The starting design is a 79-residue helical minibinder that lays its third and fourth helices against L-2-amino-thiazoline-4-carboxylic acid hydrolase from Candidatus Bathyarchaeota.

Target sequence: MSLQSPHEFYNVYRDDPAEAKREAYRIGQRMGLAIMEEEDIEGQGLKDLSEIIECAMRQIYGEHNTIVEDGRVIISNSGFCAIMRAALTHNFSWRWIDEHLAWPCLEGLASIVRCDYELRIPSARCRGDKECIHVFELKKDK

Starting design: MSEASKLLSEILVEAATLAKSGKLTEEKKERFEKLLEEIKEKYDLTDEERQFYKFVERKIDELYSGSPATLLFFEYIIS

Co-folded model of the target and the binder:
């Protein structure tokens, strides 16, 4: 029933990006719950949000930098990325996987702690930038 | 892809495959750790390859412990 790899995810959802993002978000929520249980994260504050995100990024990166600043959680990486390796190894679009699987998944994961935060991607190597920067910040007013 | 990165990838995939089927024994874990040390001794790893090496080393520990989060990430993101 569950998808078994990024390339299977791509093959199933390539023609339905809205559904891809929705499924990725649900997958991210499952990952977030698993992390909260394993790491005994129980709160819903910014510190708890930064902890769940740090755990998630450790699953993807070799080394990275995480800081909490002005109510935001900021993650930077310019080295090893497991998503990049998978995309290059299997010859599928790194950008597509980031946009439709990885980023929505991270939003779903974060929502387990703080559903009022959103993910911004000011810099992404999959788009040709020199490093990857992820920013979790409070959603703007409606 | 460098020879070191190819070997690291093979270890990672095999460890994950064994973990998924409940066959990642302590003996297998120790063998993977020995293979990792041999790679480190034989190759002059780039900074990115060193990060990948550390990533694989950590993943073997996590897979051996049966981490549900690690298995989920392998299922969808990093396989």
């Amino acid at each position: 029933m569950s998808l078994q790899s990024p390339h299977e995810f791509y093959n199933v959802y390539r023609d339905d990006p809205a559904e891809a993002k929705r499924e990725a978000y649900r997958i991210g929520q499952r990952m977030g719950l698993a992390i909260m249980e394993e790491e005994d994260i129980e709160g819903q504050g910014l510190k708890d949000l930064s902890e769940i995100i740090e755990c998630a990024m450790r699953q993807i990166y070799g080394e990275h930098n995480t800081i909490v600043e002005d109510g935001r959680v900021i993650i930077s990486n310019s080295g090893f990325c497991a998503i990049m390796r998978a995309a290059l190894t299997h010859n599928f679009s790194w950008r597509w996987i980031d946009e439709h699987l990885a980023w929505p998944c991270l939003e779903g994961l974060a929502s387990i702690v703080r559903c009022d935060y959103e993910l911004r991607i000011p810099s992404a190597r999959c788009r040709g930038d020199k490093e990857c920067i992820h920013v979790f910040e409070l959603k703007k007013d409606k | 892809m460098s020879e070191a990165s190819k070997l690291l990838s093979e270890i990672l995939v095999e460890a994950a495959t064994l973990a998924k089927s409940g066959k990642l024994t302590e003996e297998k874990k120790e063998r993977f750790e020995k293979l990792l040390e041999e790679i480190k001794e034989k190759y002059d790893l780039t900074d990115e390859e060193r990060q990948f090496y550390k990533f694989v080393e950590r993943k073997i520990d996590e897979l051996y412990s049966g981490s549900p989060a690690t298995l989920l990430f392998f299922e969808y993101i990093i396989s």

Binder helix 3 runs along the target loops carrying Tyr61, Glu63 and Phe80. Helix 4 covers a largely nonpolar surface around target Met31, Ile60 and Ile83. Below, residues belong to the binder unless marked as the target's.

All structures and binding effects here are computed, not measured. Each design makes swaps in the parent sequence, meaning the best one so far.

## Design 1

Problem: What does Pro68Gln + Glu75Leu do in helix 4?

Solution: Predicted binding is much weaker. Gln68 trades proline's packing against target Glu38 for a backbone hydrogen bond. Leu75 loses glutamate's contact with target Gln4 and backbone bond to target Ser5, which may loosen the hold on the target's N-terminus.

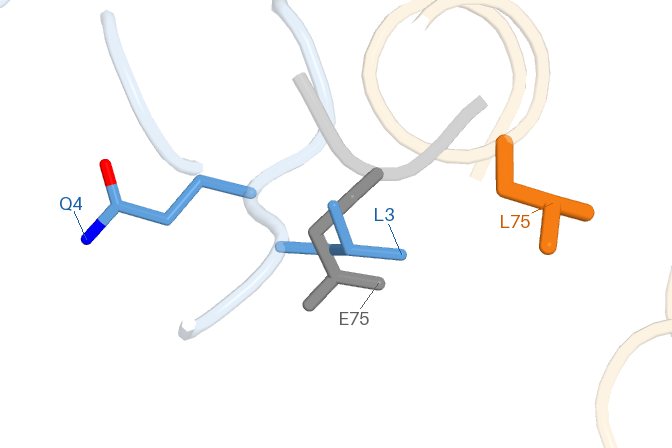
Glu75Leu, with the old side chain gray, the new one orange, and target Leu3 and Gln4 blue. These views use one predicted model apiece and draw its polar contacts as dashes; a bond that most other predictions lack is treated as absent in the text.

## Design 2

Problem: How does Phe55His + Arg58Phe + Glu75Lys fare?

Solution: It is predicted to be strongly deleterious. In the parent sequence, Phe55 and Arg58 of helix 3 both engage target Tyr61, while Glu75 meets target Gln4. The altered binder cannot be placed reliably, so contacts offer no explanation.

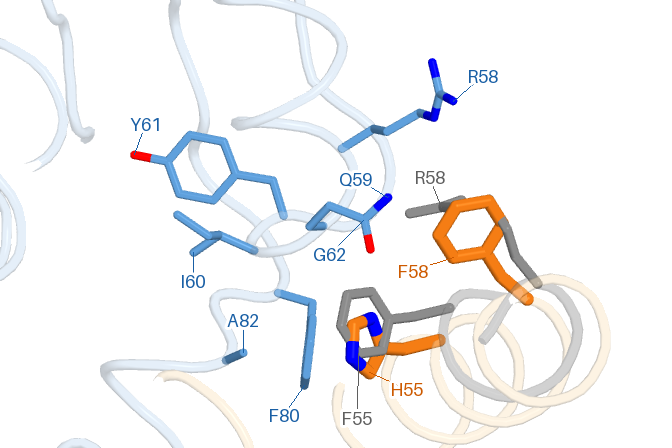
Phe55His + Arg58Phe near target Arg58, Tyr61 and Phe80.

## Design 3

Problem: What follows from Phe55His + Ala69Val?

Solution: Predicted binding is greatly reduced. Phe55 rests against target Gln59, Ile60, Tyr61 and Phe80, but His55 here keeps only the last. Val69 adds packing against target Ile35 and Gln59, apparently too little to compensate.

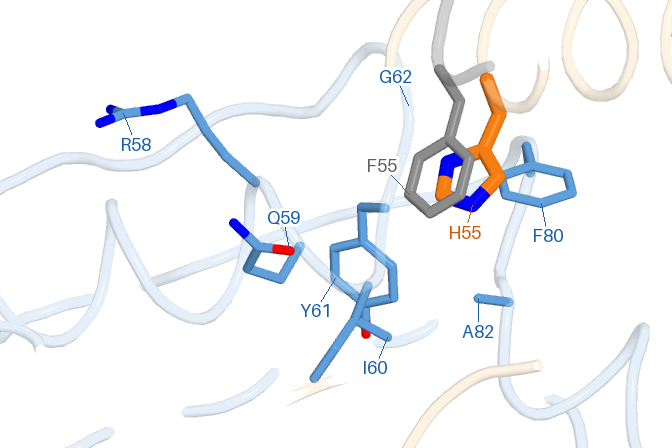
Phe55His beside target Gln59, Ile60, Tyr61 and Phe80.

## Design 4

Problem: Does Phe55His + Lys59Met + Thr70Ala help or hurt?

Solution: It is expected to hurt badly. Lys59 and Thr70 both hydrogen-bond to target Gln59, a role that methionine and alanine side chains are ill suited to fill. With no dependable structure for this design, that explanation stays tentative.

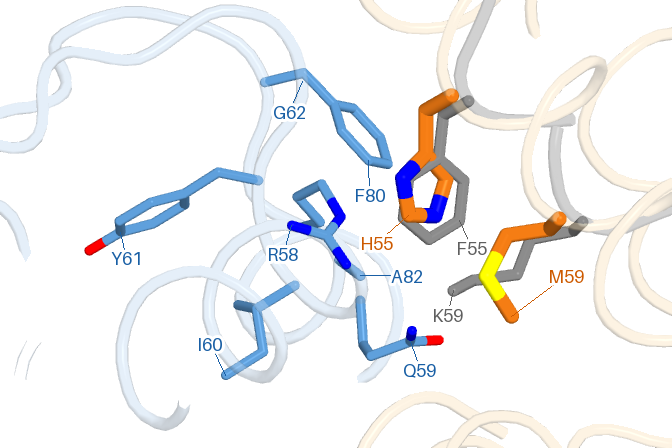
Phe55His + Lys59Met near target Gln59 and Phe80.

## Design 5

Problem: How does Glu48Asp + Arg58Leu in helix 3 affect binding?

Solution: The design is predicted to bind far more weakly. The shorter Asp48 no longer reaches target Phe80, and Leu58 cannot make arginine's hydrogen bonds to the backbone of target Arg58 and Tyr61. Either loss could matter.

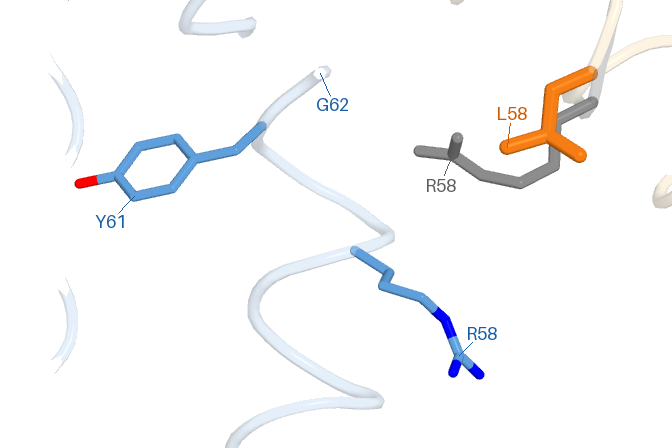
Arg58Leu beside target Arg58, Tyr61 and Gly62.

## Design 6

Problem: What happens with Ser67Gln + Thr70Glu + Phe73Tyr?

Solution: Predicted binding is much weaker. The longer residues at 67 and 70 lose hydrogen bonds to target Glu38 and Gln59, respectively. The binder shifts, and Tyr73 leaves phenylalanine's site among target Met31, Ile35, Ala56, Gln59 and Ile60 for target Ile27 and Arg30.

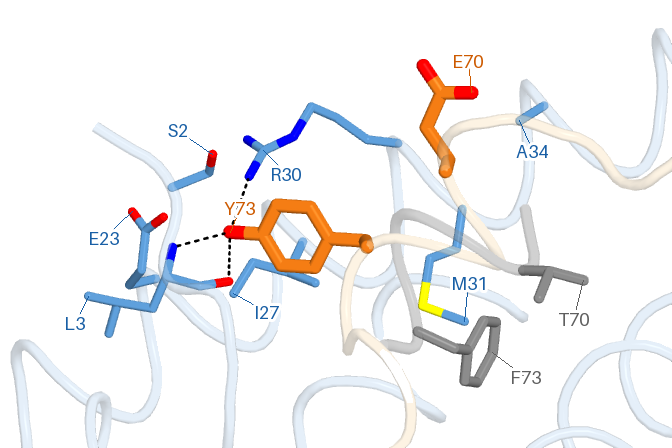
Thr70Glu + Phe73Tyr with target Ile27, Arg30 and Met31.

## Design 7

Problem: What is the effect of Lys20Gln + Phe73Tyr?

Solution: The pair is predicted to be highly deleterious. Position 20, in helix 1, makes no lasting contact before or after, so suspicion falls on Tyr73, which loses target Ile35 and Ala56. Its hydroxyl probably suits that nonpolar pocket poorly.

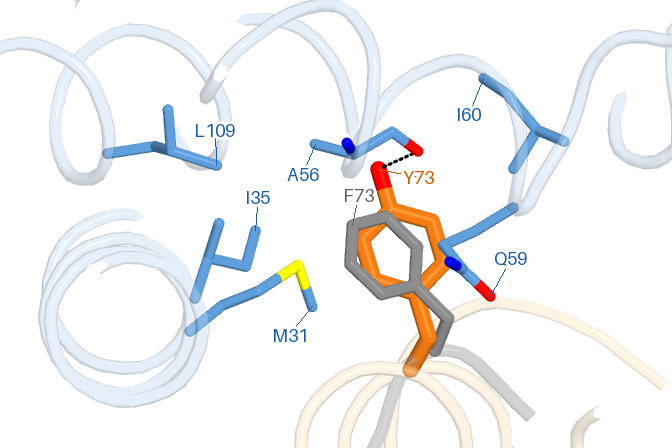
Phe73Tyr among target Met31, Ile35, Ala56 and Ile60.

## Design 8

Problem: How does Arg50Leu + Arg58Val + Pro68Arg compare with the parent sequence?

Solution: Predicted binding is sharply reduced. Leu50 gives up a salt bridge with target Glu63, and Val58 loses the bonds to the target backbone. Arg68 touches target Ala34 but forms no salt bridge to replace these polar anchors.

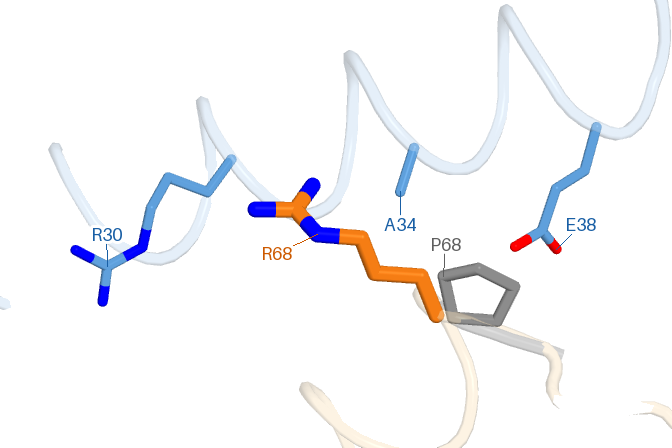
Pro68Arg near target Arg30, Ala34 and Glu38.

## Design 9

Problem: What does Phe52Gln + Phe55Thr do?

Solution: It is expected to hurt greatly. Two helix 3 rings that lean on target Phe80 become smaller and polar. Lost packing is a plausible cause, though the modelled complex is too uncertain to show it.

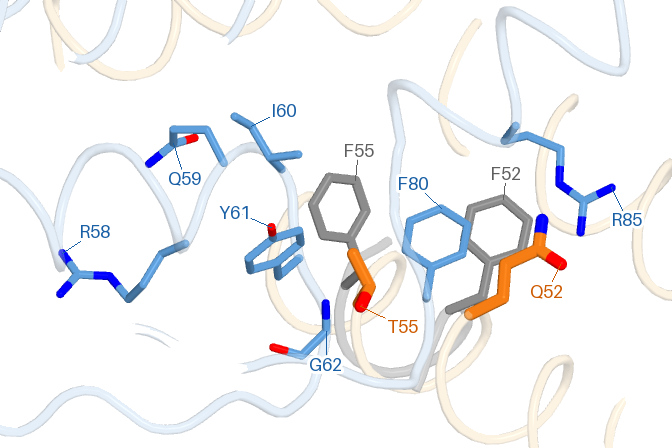
Phe52Gln + Phe55Thr with target Tyr61, Phe80 and Arg85.

## Design 10

Problem: How does Phe52Trp + Lys59Ile + Tyr76Ile fare?

Solution: It is predicted to bind much more weakly. Tryptophan adds bulk at a position facing target Phe80. The isoleucine side chains cannot reproduce the hydrogen bonds from Lys59 to target Gln59 and Tyr76 to target Arg30. No trustworthy arrangement emerges to separate these possibilities.

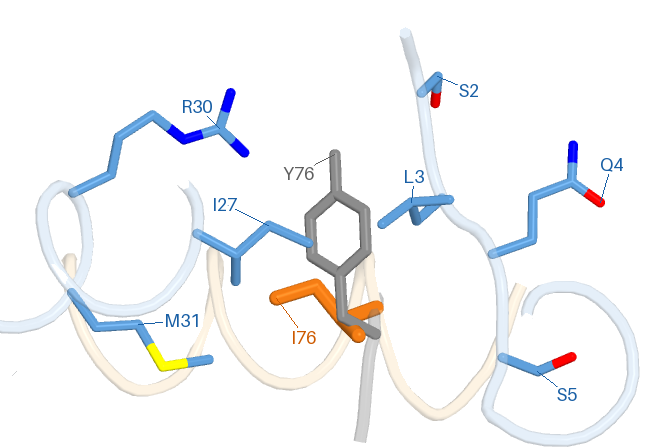
Tyr76Ile near target Ile27, Arg30 and Met31.

## Design 11

Problem: Does Ser9Ala + Ser67Val help or hurt?

Solution: Predicted binding is far weaker. Position 9 only grazes target Arg85 either way. Ser67, in the loop before helix 4, hydrogen-bonds to target Glu38, and valine's lack of a hydroxyl is the likelier cause.

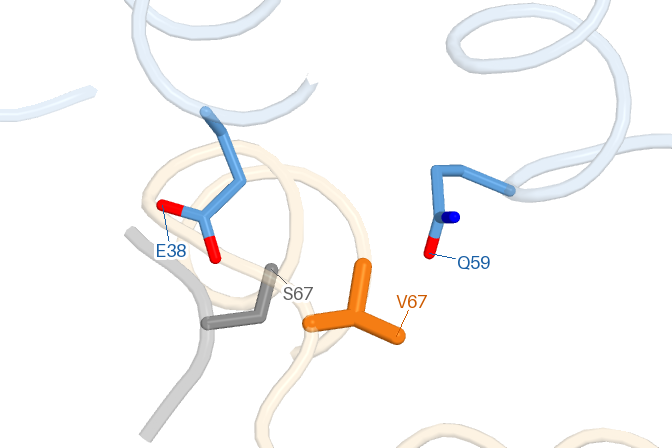
Ser67Val beside target Glu38 and Gln59.

## Design 12

Problem: What follows from Phe52Glu + Glu62Lys in helix 3?

Solution: Predicted binding is improved, and this becomes the parent sequence. Glu52 keeps phenylalanine's packing against target Phe80 and turns its contact with target Arg85 into a salt bridge. Position 62, which only brushes target Gln59 as glutamate, pairs with target Glu39 as lysine. Matching charges probably explains the gain, though neither swap is tested alone.

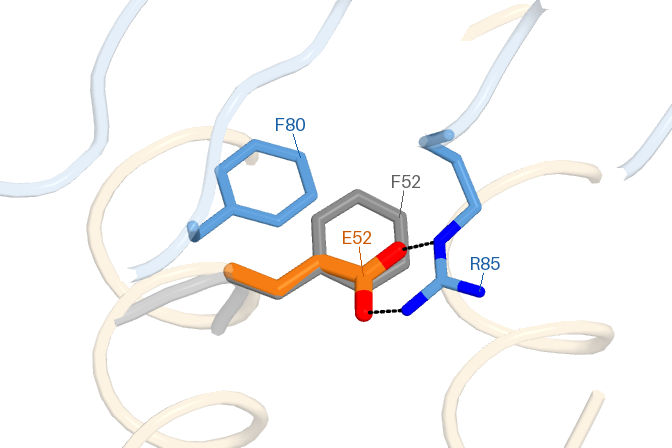
Phe52Glu beside target Phe80 and Arg85.

## Design 13

Problem: What happens with Lys20Glu + Pro68Glu + Phe73Leu?

Solution: The swaps are predicted to be strongly deleterious. The binder shifts, moving position 20 from target Met1 and Ser2 to target Leu3. Leu73 loses nearly all of phenylalanine's packing, and Glu68 puts a negative charge near target Glu38. Both may contribute.

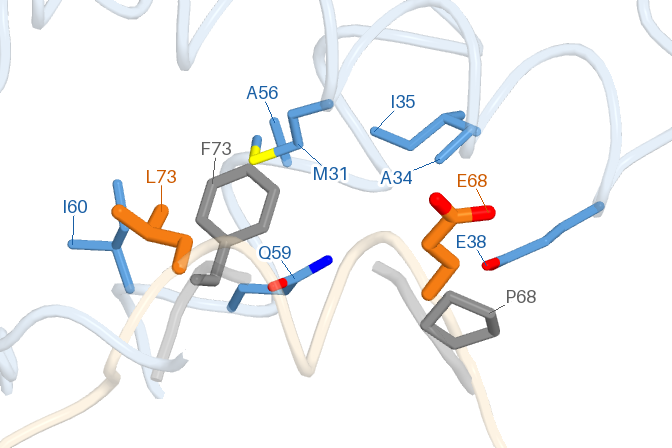
Pro68Glu + Phe73Leu with target Met31, Glu38 and Ile60.

## Design 14

Problem: How does Pro68Ala + Phe73Met affect binding?

Solution: Predicted binding is weaker. Ala68 exchanges packing against target Glu38 for a backbone hydrogen bond. Met73 retains target Met31, Gln59 and Ile60 but misses target Ile35 and Ala56, suggesting that a flexible chain fills the pocket less well than a phenyl ring.

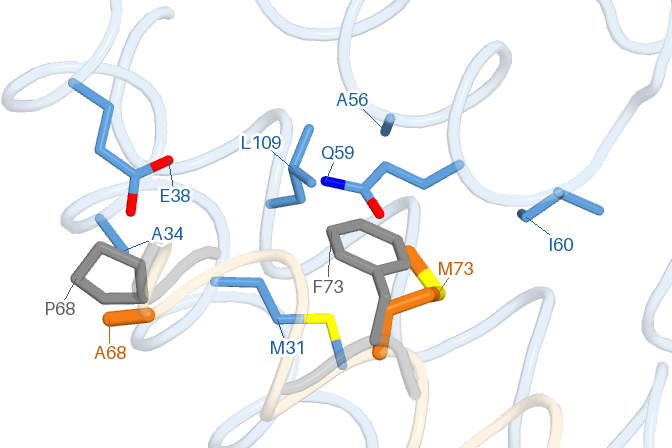
Pro68Ala + Phe73Met near target Met31, Glu38 and Ala56.

## Design 15

Problem: What does Lys20Phe + Ser67Tyr do?

Solution: It is expected to hurt. Phe20 loses lysine's hold on the target's N-terminus. Tyr67 hydrogen-bonds to target Glu39 instead of target Glu38, the binder shifts, and Lys62 loses its salt bridge. The bulky ring may disturb that pairing.

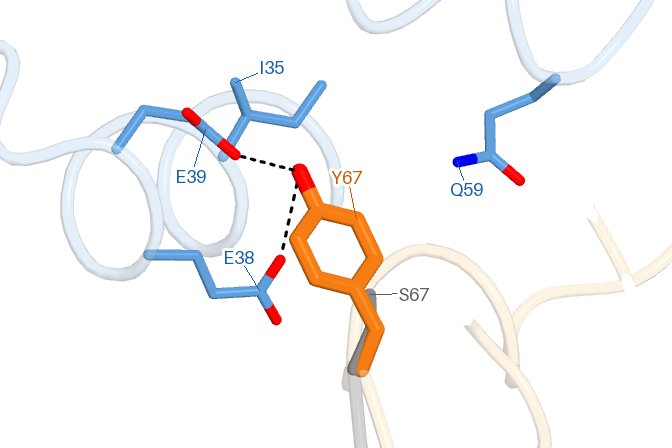
Ser67Tyr beside target Glu38 and Glu39.

## Design 16

Problem: What is the effect of Lys20Arg + Phe73Tyr?

Solution: Predicted binding is reduced. The binder repositions, with Arg20 against target Leu3 and Tyr73 keeping only target Met31. Again the pocket seems to disfavor a hydroxyl.

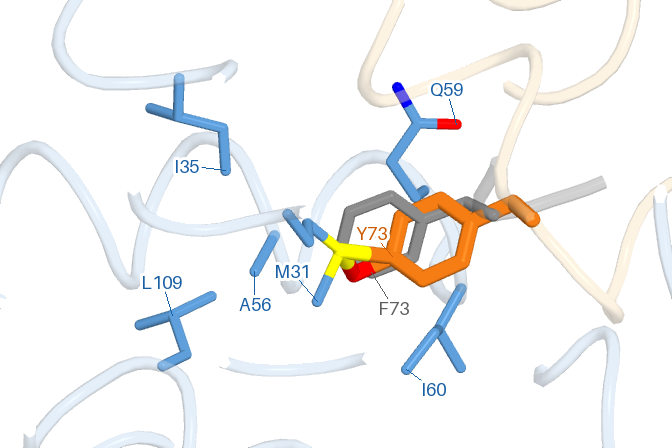
Phe73Tyr with target Met31, Ile35 and Ile60.

## Design 17

Problem: How does Arg58Gln + Phe73Val + Tyr76Met fare?

Solution: It is predicted to bind far more weakly. Gln58 loses arginine's bonds to the target backbone, and the small Val73 reaches only target Met31 and Gln59. Met76 finds target Leu101 and Cys105 but surrenders the hydrogen bond to target Arg30. The losses apparently outweigh the new packing.

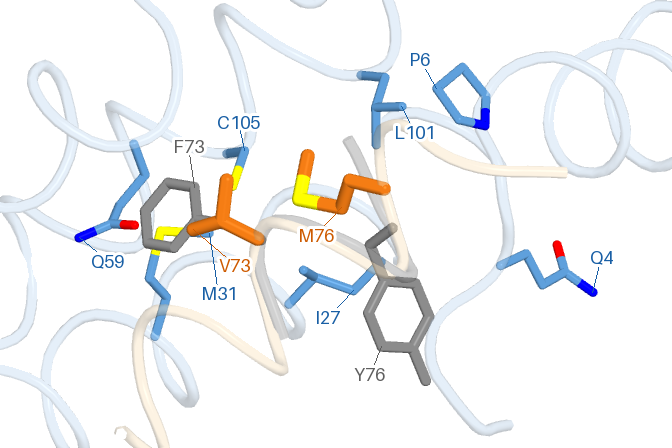
Phe73Val + Tyr76Met near target Ile27, Met31 and Leu101.

## Design 18

Problem: Does Phe55His + Arg58Phe + Ile77Phe help or hurt?

Solution: The design is predicted to bind more tightly and becomes the parent sequence. Phe77, in helix 4, keeps isoleucine's contacts with target Met31, Ile83 and Leu101 and adds target Ile60, Ala102 and Cys105. His55 packs less widely than phenylalanine but hydrogen-bonds to the backbone of target Tyr61. Phe58 replaces arginine's hydrogen bonds with packing against target Arg58 and Gln59.

Fuller filling of a nonpolar hollow by Phe77 is a plausible reason, since the other two swaps also appear in design 2. That design has a different parent sequence and third swap, however, so the credit cannot be assigned.

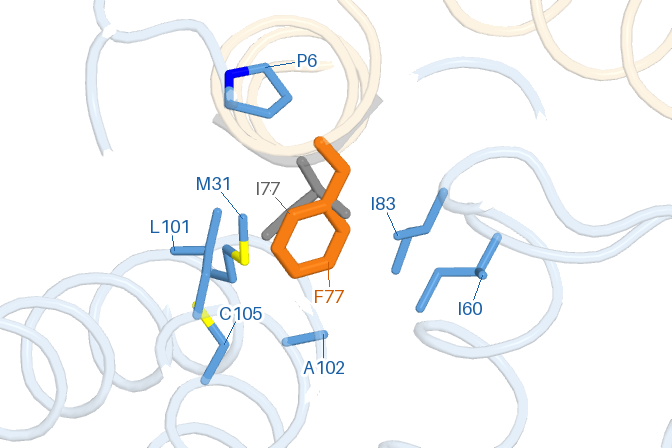
Ile77Phe among target Met31, Ile60, Ile83, Leu101, Ala102 and Cys105.

## Design 19

Problem: What follows from Glu52Leu + Ile78Leu?

Solution: Predicted binding is weaker. Leu52 still touches target Phe80 but cannot form a salt bridge with target Arg85, and position 78 moves from target Ala82 to target Ser5 and Pro6. Arg50 also loses its salt bridge. New hydrogen bonds from Ser9 and Gln51 seem not to make up the difference.

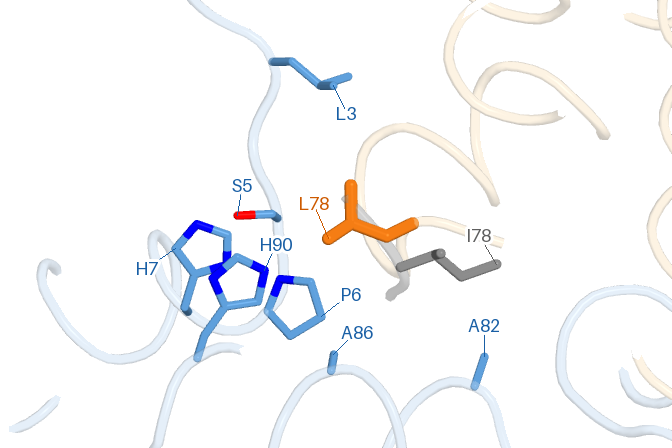
Ile78Leu near target Ser5, Pro6 and Ala82.

## What the target wants

The best overall is design 18, predicted to bind far more tightly than the start. It carries Phe52Glu + Phe55His + Arg58Phe + Glu62Lys + Ile77Phe.

Final sequence: MSEASKLLSEILVEAATLAKSGKLTEEKKERFEKLLEEIKEKYDLTDEERQEYKHVEFKIDKLYSGSPATLLFFEYFIS

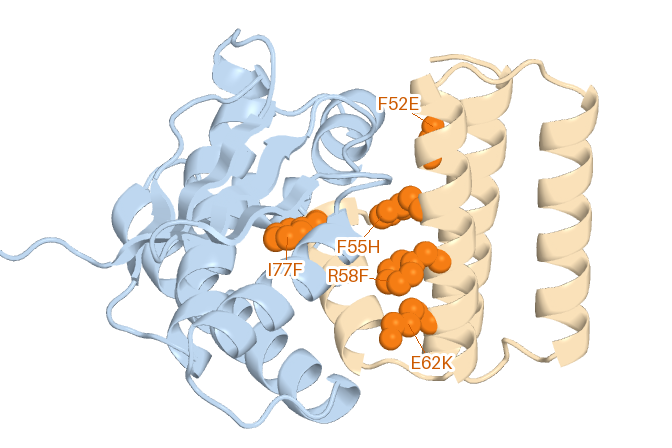
The final complex, with the target pale blue, the binder pale orange, and side chains that differ from the start as orange spheres.

The predictions favor a nonpolar core on helix 4, with Phe73 against target Met31, Ile35, Ala56 and Ile60, and Phe77 reaching target Leu101, Ala102 and Cys105. Beside them, Tyr76 combines packing with a hydrogen bond to target Arg30. On helix 3, they favor rings at 55 and 58 near target Gln59, although His55 and Phe58 succeed only alongside the other final swaps.

Around this core, they favor complementary charges: Arg50 for target Glu63, Glu52 for target Arg85, and Lys62 for target Glu39. They also favor keeping hydrogen-bond donors, with the small Ser67 facing target Glu38, and Lys59 and Thr70 facing target Gln59.

They disfavor tyrosine or aliphatic residues at 73, larger residues at 67, replacing Pro68, and removing polar anchors without supplying new contacts. Because every design combines swaps, each of these single-position preferences remains an inference.